The target is acetolactate synthase from Endozoicomonas, possibly a single domain of it: MSSSQQSPKTNYSLTIQCHKKPEVMERLLRVVRHRGFDLESCSMSSSECGKMVSADLDVCSERPIEMLTSQIEKLYDVLYVRQPMAANTMTQESIF

The starting binder is a nanobody (VHH) of 112 residues: EVQLVESGGGLVQAGGSLRLSCVASGIIPSNAALAWYRQPPGNERDWVATINARAKKYADSVKGRFTVSRDNAKNTLYLQMNSLEPEDTATYYCWDYERKIWGQGTLVTVSS

Computed backbone of the complex, before any changes:
């Protein structure tokens, strides 16, 4: 268990659909690091007859997820970014 | 329960232009990711273009000739196709990434 007593961090799950290009995963992970998100897990699978890649990332940061997802959406080979809604976010009255 | 309906296909001479429309029967969020795909006769469906909240993306074979756009007030996705070539002949489909639904397709035939 890493130390989290300095600042509260939030875990996020992302699903990203990209073109199958040699450097696409490298570029994704570079953005994660550059935006200050900790990578907790990463998995990749081919989709749509091997022409597409679906990447599932679990990341952790004290920063808003939009700082990451907006940059991922701009990447040349990225087509779609989805953040599954967490159960806690569905009860918005408990956020504060 | 959302349906996508493509239109605007037809026969066109090489070098010509067409504008395809894809109308959704329900409200699509203004930041939704939507795409155009095409299926040439006897071949698999190929990606053409995507529009998401941040960017528009194009297959190398259509870059510079095709433009994807949308009109959120009309729930409509567009594909402007210029400088058409016979290799662009295909049934064109729209795709909604979040809802995972396809349209029925509209046929484009480009003659030389």
């Amino acid at each position: 268990m890493s130390s989290s007593q300095q600042s509260p961090k939030t875990n996020y799950s992302l699903t990203i659909q990209c073109h199958k290009k040699p450097e696409v995963m490298e570029r994704l992970l570079r953005v994660v690091r550059h935006r200050g998100f900790d990578l907790e897990s990463c998995s990749m699978s081919s989709s749509e007859c091997g022409k597409m890649v679906s990447a599932d990332l679990d990341v952790c940061s004290e920063r808003p997820i939009e700082m990451l997802t907006s940059q991922i959406e701009k990447l040349y080979d990225v087509l779609y970014v989805r953040q599954p809604m967490a159960a806690n976010t569905m009860t918005q009255e408990s956020i504060f | 329960e959302v349906q996508l309906v493509e239109s605007g296909g037809g026969l066109v001479q090489a070098g010509g232009s067409l504008r395809l429309s894809c109308v959704a029967s329900g409200i699509i969020p203004s930041n939704a990711a939507l795409a155009w795909y095409r299926q040439p006769p006897g071949n698999e469906r190929d990606w053409v273009a995507t529009i998401n909240a941040r960017a528009k993306k194009y297959a190398d074979s259509v870059k510079g000739r095709f433009t994807v756009s949308r009109d959120n007030a009309k729930n409509t996705l567009y594909l402007q196709m210029n400088s058409l070539e016979p290799e662009d002949t295909a049934t064109y489909y729209c795709w909604d990434y979040e809802r995972k639904i396809w349209g029925q397709g509209t046929l484009v035939t480009v003659s030389s």

The site on the target comprises helix residues Ser70, Glu73 and Lys74, strand residues His19, Leu79 and Tyr80, and loop residues Lys51, Leu75, Tyr76, Val78, Arg82 and Gln83. Of the nanobody's three binding loops, CDR2 meets the helix and the backbone that follows it, while CDR1 and CDR3 meet target Tyr80. The nanobody framework reaches target His19, Lys51, Tyr76 and Leu79.

Numbering is sequential along each chain and follows no antibody scheme. Every substitution is in the binder, and each variant is made from the current lead, initially the starting design. All structures and effects on binding described here are computed predictions, not laboratory measurements.

## Variant 1: Asn52Asp and Arg54Asn

In CDR2, Asn52 hydrogen bonds to the backbone of target Leu79, while Arg54 lies against target Ser70, Glu73 and Lys74 and forms a salt bridge with the glutamate. The variant is predicted to bind far worse and has no reliable pose. Removing a positive charge and adding a negative one near target Glu73 may be responsible, though the substitutions cannot be judged separately.

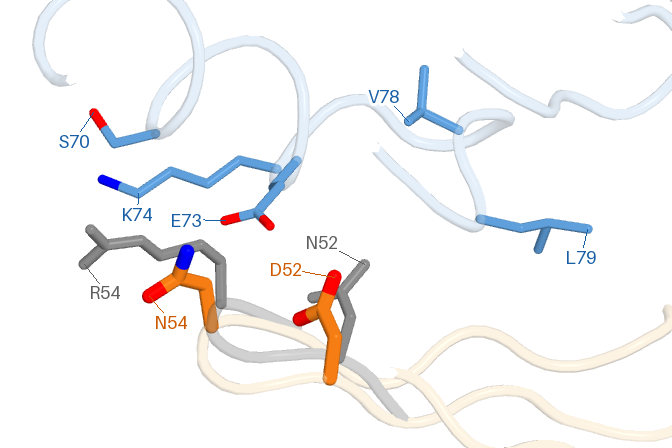
Arg54Asn and Asn52Asp are laid onto the lead's pose, with old side chains gray, new ones orange, and target Ser70, Glu73, Lys74, Val78 and Leu79 blue. These views use one predicted model apiece and draw its polar contacts as dashes; the discussion ignores those that don't recur across predictions.

## Variant 2: Arg54His and Glu98Phe

Histidine replaces the arginine on the target helix, and phenylalanine replaces CDR3 Glu98, which hydrogen bonds to target Tyr80. This pair is predicted to bind worse. Its placement is uncertain, so the loss of either polar contact is only a possible cause.

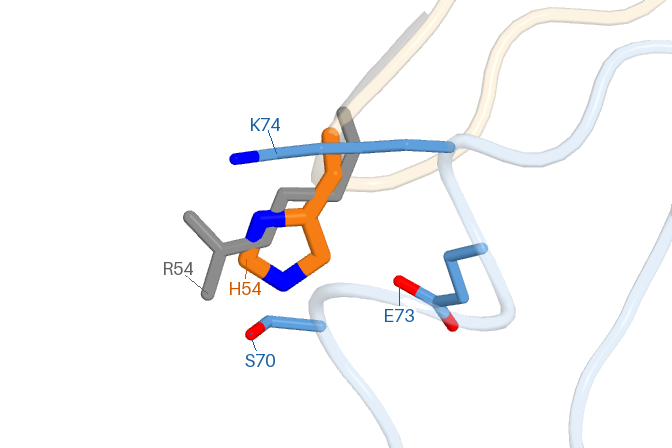
Arg54His is shown beside target Ser70, Glu73 and Lys74.

## Variant 3: Ala53Ser and Glu98Phe

The same replacement of Glu98, the partner of target Tyr80, now accompanies a serine at CDR2 position 53, where alanine only grazes target Glu73. Predicted binding is far worse. No dependable pose emerges, and the old contacts do not explain the size of the drop.

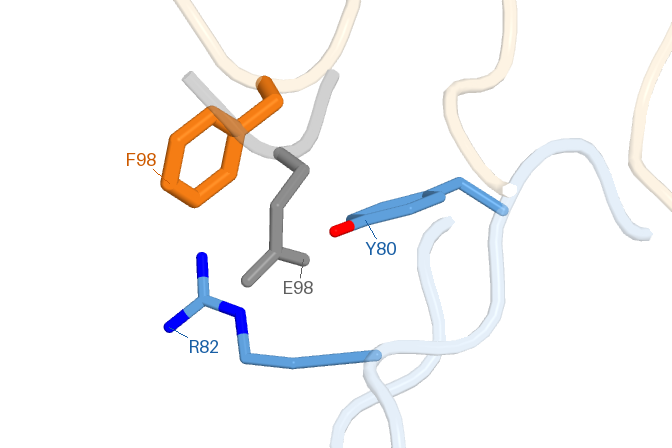
Glu98Phe is shown with target Tyr80 and Arg82.

## Variant 4: Thr50Arg and Glu98Pro

Thr50 in CDR2 rests on target Leu79, and binder Glu98 bonds to the neighboring target Tyr80. With both replaced, the nanobody is predicted to bind worse and cannot be placed with confidence. A long, charged arginine may fit poorly against leucine, and proline gives up the hydrogen bond while constraining CDR3.

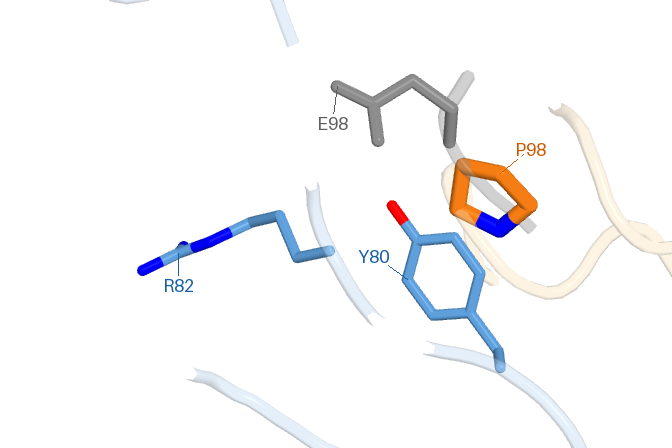
Glu98Pro is shown with target Tyr80 and Arg82.

## Variant 5: Asn31His and Arg54Ser

Asn31 in CDR1 has no consistent contact with the target, whereas Arg54 spans the target helix and pairs with its Glu73. The variant is predicted to bind better and becomes the current lead, carrying both substitutions forward.

Ser54 gives up the salt bridge but hydrogen bonds to target Glu73 and packs against both it and target Lys74. Binder Asn52 also gains packing and a backbone hydrogen bond with target Glu73, which suggests that the small serine lets CDR2 settle closer to the helix. His31 makes no lasting contact here, but a contribution from it cannot be excluded.

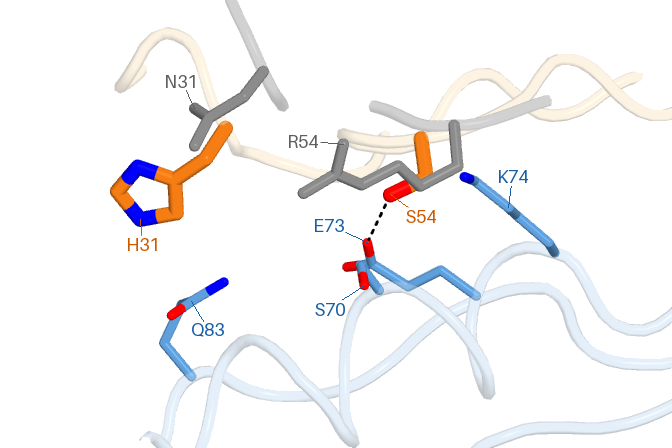
Arg54Ser and Asn31His are shown with target Ser70, Glu73, Lys74 and Gln83.

## Variant 6: Ser54Asn

Asparagine replaces the serine that now touches target Glu73 and Lys74. This single substitution is predicted to bind worse. Asn54 keeps the same partners, but binder Asn52 loses its hydrogen bond to the backbone of target Glu73. The larger side chain probably disturbs its neighbor, so a position's own contacts can be an incomplete guide.

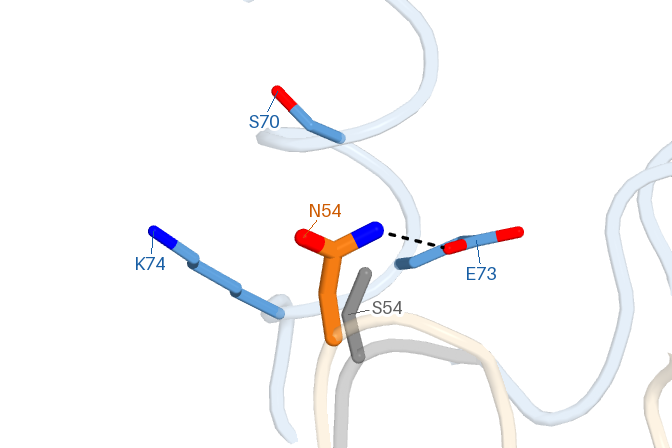
Ser54Asn is shown beside target Ser70, Glu73 and Lys74.

## Variant 7: Glu98Phe

In the current lead, Glu98 hydrogen bonds to target Tyr80 and also lies against target Arg82, forming a salt bridge. With phenylalanine as the only change, the design is predicted to bind worse. The ring merely brushes target Tyr80, apparently offering too little packing to repay the lost polar contacts.

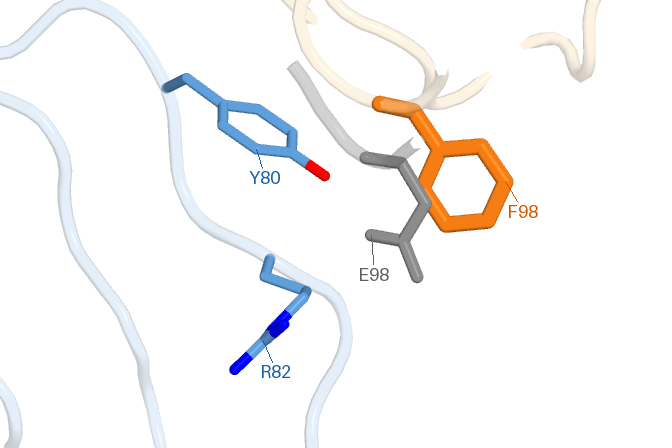
Glu98Phe is shown near target Tyr80 and Arg82.

## Variant 8: Tyr97Glu and Glu98Gln

These adjacent CDR3 residues share target Tyr80: Tyr97 packs against it, and Glu98 bonds to it while pairing with target Arg82. The prediction is for far worse binding, with no settled pose. Losing an aromatic contact and a salt bridge together plausibly loosens the loop's hold.

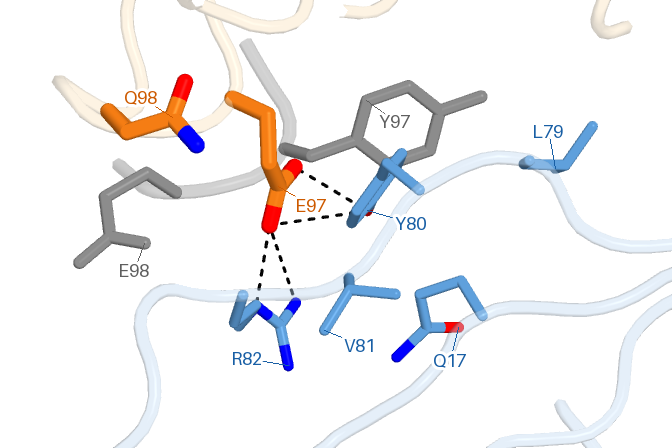
Tyr97Glu and Glu98Gln are shown with target Gln17, Leu79, Tyr80, Val81 and Arg82.

## Variant 9: Ala33Glu and Lys57Trp

Ala33 in CDR1 sits against target Tyr80. Lys57 in CDR2 hydrogen bonds to the backbone of target Glu73, Leu75 and Val78 and lies along target Leu79. The variant is predicted to bind far worse, and its position on the target is unresolved. Tryptophan cannot donate hydrogen bonds to several carbonyls as lysine's ammonium group can, and glutamate may crowd the target tyrosine. Either could account for the result.

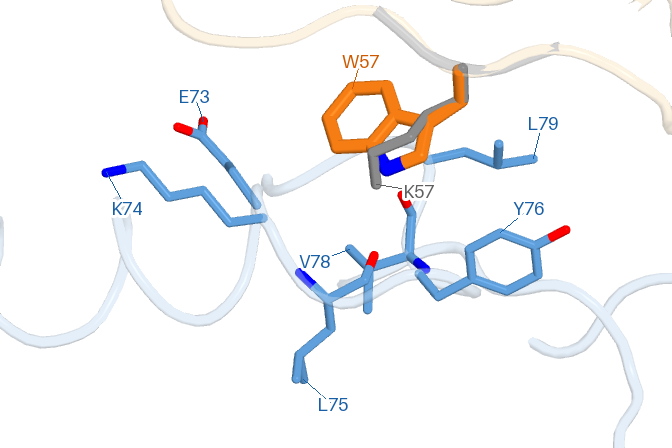
Lys57Trp is laid onto the lead's pose among target Glu73, Lys74, Leu75, Tyr76, Val78 and Leu79.

## Variant 10: Lys57Gln

Here the lysine that bonds to the target backbone is changed alone, to a neutral amide. The result is predicted to bind worse. Gln57 bonds to the backbone of target Asp77 and Val78 and touches target Asp77 and Leu79, but the bonds to target Glu73 and Leu75 disappear. Binder Asn52 also loses its hold on target Glu73, although binder Glu98 gains packing on target Tyr80. Lysine's reach and charge appear to suit this cluster of carbonyls better.

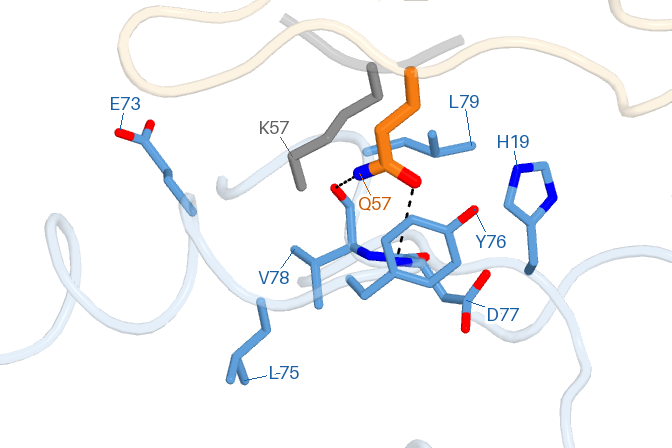
Lys57Gln is shown with target His19, Glu73, Leu75, Tyr76, Asp77, Val78 and Leu79.

## Variant 11: Ala53Arg and Glu98Phe

Ala53 scarcely reaches target Glu73, while Glu98 engages target Tyr80 and Arg82. The variant is predicted to bind about as well as the current lead, which stays in place.

Arg53 packs against target Glu73, forms a salt bridge with it and hydrogen bonds to target Gln83. Framework Glu44 gains a salt bridge to target Lys51, and Phe98 again only skims target Tyr80. Since Glu98Phe alone is unfavorable in this lead, Ala53Arg appears to offset its cost.

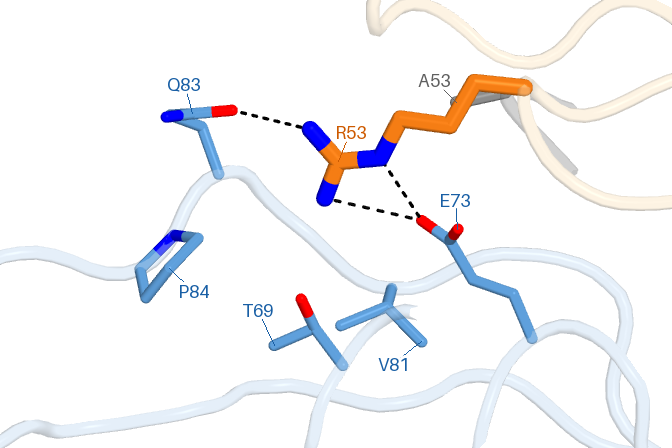
Ala53Arg is shown with target Thr69, Glu73, Val81, Gln83 and Pro84.

## Variant 12: Lys57Tyr and Tyr97Trp

Tyrosine replaces the lysine bonded to the backbone of target Glu73, Leu75 and Val78, and tryptophan enlarges the ring that meets target Tyr80. This combination is predicted to bind far worse and yields no trustworthy pose. Loss of the lysine's bonds would fit the other results at position 57, but the bulkier Trp97 may also contribute.

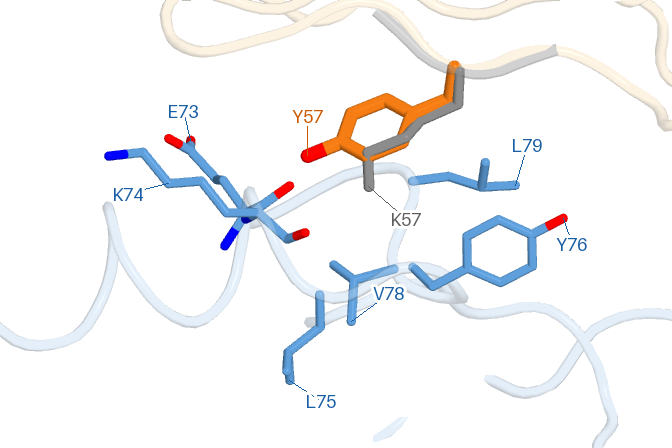
Lys57Tyr is laid onto the lead's pose among target Glu73, Lys74, Leu75, Tyr76, Val78 and Leu79.

## Variant 13: Ala53Pro

Proline replaces the alanine at the fringe of target Glu73. Predicted to bind better, this variant becomes the current lead. Pro53 packs against that glutamate, and framework Glu44 gains a salt bridge to target Lys51. As with arginine, fuller contact with target Glu73 may help, and proline may also stiffen CDR2 in a suitable shape.

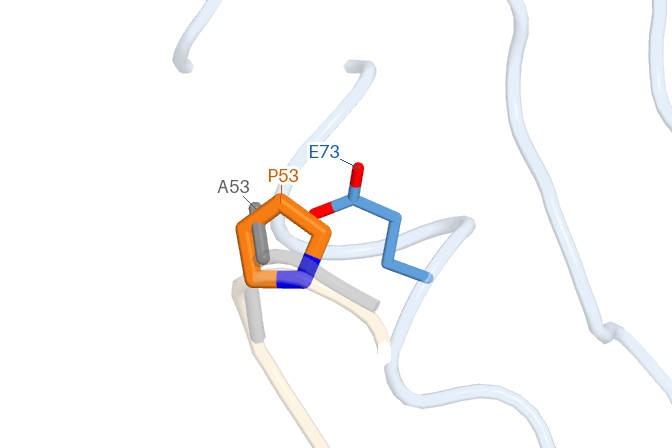
Ala53Pro is shown beside target Glu73.

## Variant 14: Ala32Asp and Arg99Asn

Neither Ala32 in CDR1 nor Arg99 in CDR3 makes a persistent contact with the target. The variant is predicted to bind better, and both substitutions pass into the current lead. Asp32 makes only glancing contact with target Tyr80 and Asn99 has no steady partner, so the contacts do not explain the gain.

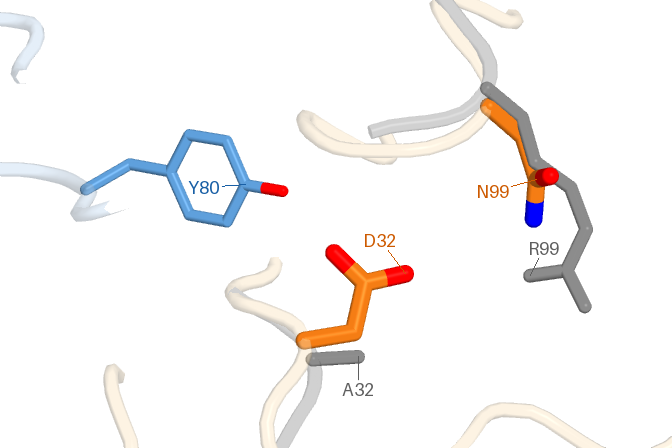
Ala32Asp and Arg99Asn are shown with target Tyr80.

## Variant 15: Ala33Gln and Ala55Leu

Both alanines are enlarged: Ala33 rests on target Tyr80, and Ala55 in CDR2 lightly touches target Glu73 and Lys74. The design is predicted to bind far worse, without a well-defined pose. Crowding is a reasonable inference and would agree with the variant containing Ala33Glu, though neither tests position 33 alone.

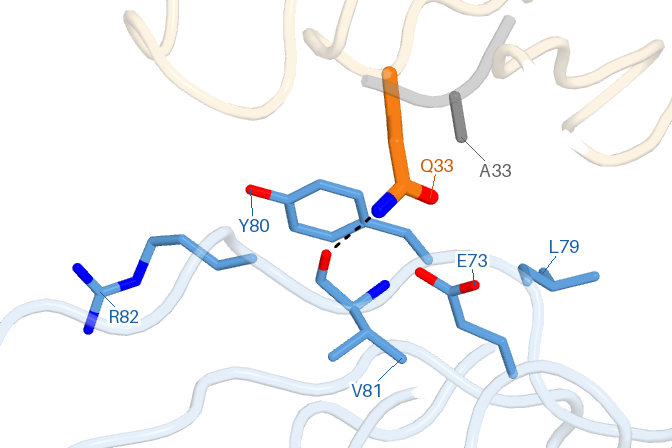
Ala33Gln is shown with target Glu73, Leu79, Tyr80, Val81 and Arg82.

## Variant 16: Thr50Trp and Asn52Ile

Thr50 contacts target Leu79, while Asn52 hydrogen bonds to the backbone of target Glu73 and Leu79 and packs against the glutamate. This variant is predicted to bind far worse, and no reliable arrangement is found. The isoleucine side chain cannot make those hydrogen bonds, and tryptophan may be too large for the threonine's place.

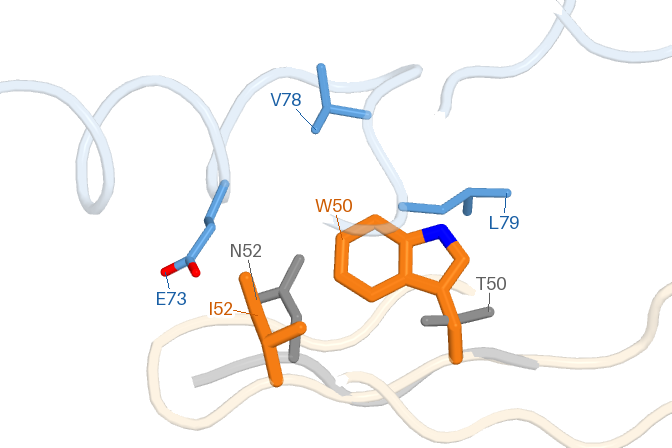
Asn52Ile and Thr50Trp are laid onto the lead's pose beside target Glu73, Val78 and Leu79.

## The resulting design

The best design overall is variant 14: EVQLVESGGGLVQAGGSLRLSCVASGIIPSHDALAWYRQPPGNERDWVATINPSAKKYADSVKGRFTVSRDNAKNTLYLQMNSLEPEDTATYYCWDYENKIWGQGTLVTVSS

It carries Asn31His, Ala32Asp, Ala53Pro, Arg54Ser and Arg99Asn, and is predicted to bind far better than the starting nanobody, with a confidently modelled interface. In this complex, binder His31 packs against target Gln83, and binder Glu98 is no longer among the steady contacts. Binder Lys100 lies close to target Arg82, a possible source of repulsion.

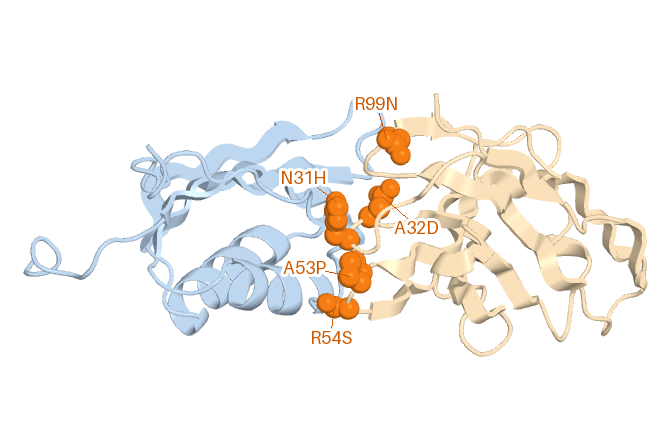
The whole final complex is shown with the target pale blue, the binder pale orange and the side chains that differ from the start as orange spheres.

## What the target wants from a binder

The predictions favor a CDR2 that hydrogen bonds to the exposed target backbone between Glu73 and Leu79, using lysine at binder position 57 and asparagine at 52. Beside them, serine suits position 54 better than asparagine, apparently because it preserves the bonding of Asn52. Position 53 benefits from a side chain that packs against target Glu73, as proline does, with indirect support for arginine.

Around target Leu79 and Tyr80, the favored designs keep compact binder residues at Ala33 and Thr50 and aromatic ones at Trp47 and Tyr97. Glutamate is preferred to phenylalanine at binder position 98. The framework adds acidic Glu44 and Asp46 opposite target Lys51, and Lys63 as a hydrogen bond partner for target Tyr76, although no variant tests a framework position.

The predictions argue most directly against giving up binder Lys57. On the weaker evidence of paired substitutions, they also discourage large side chains at binder positions 33 and 50, aspartate or isoleucine at 52, and replacement of Tyr97.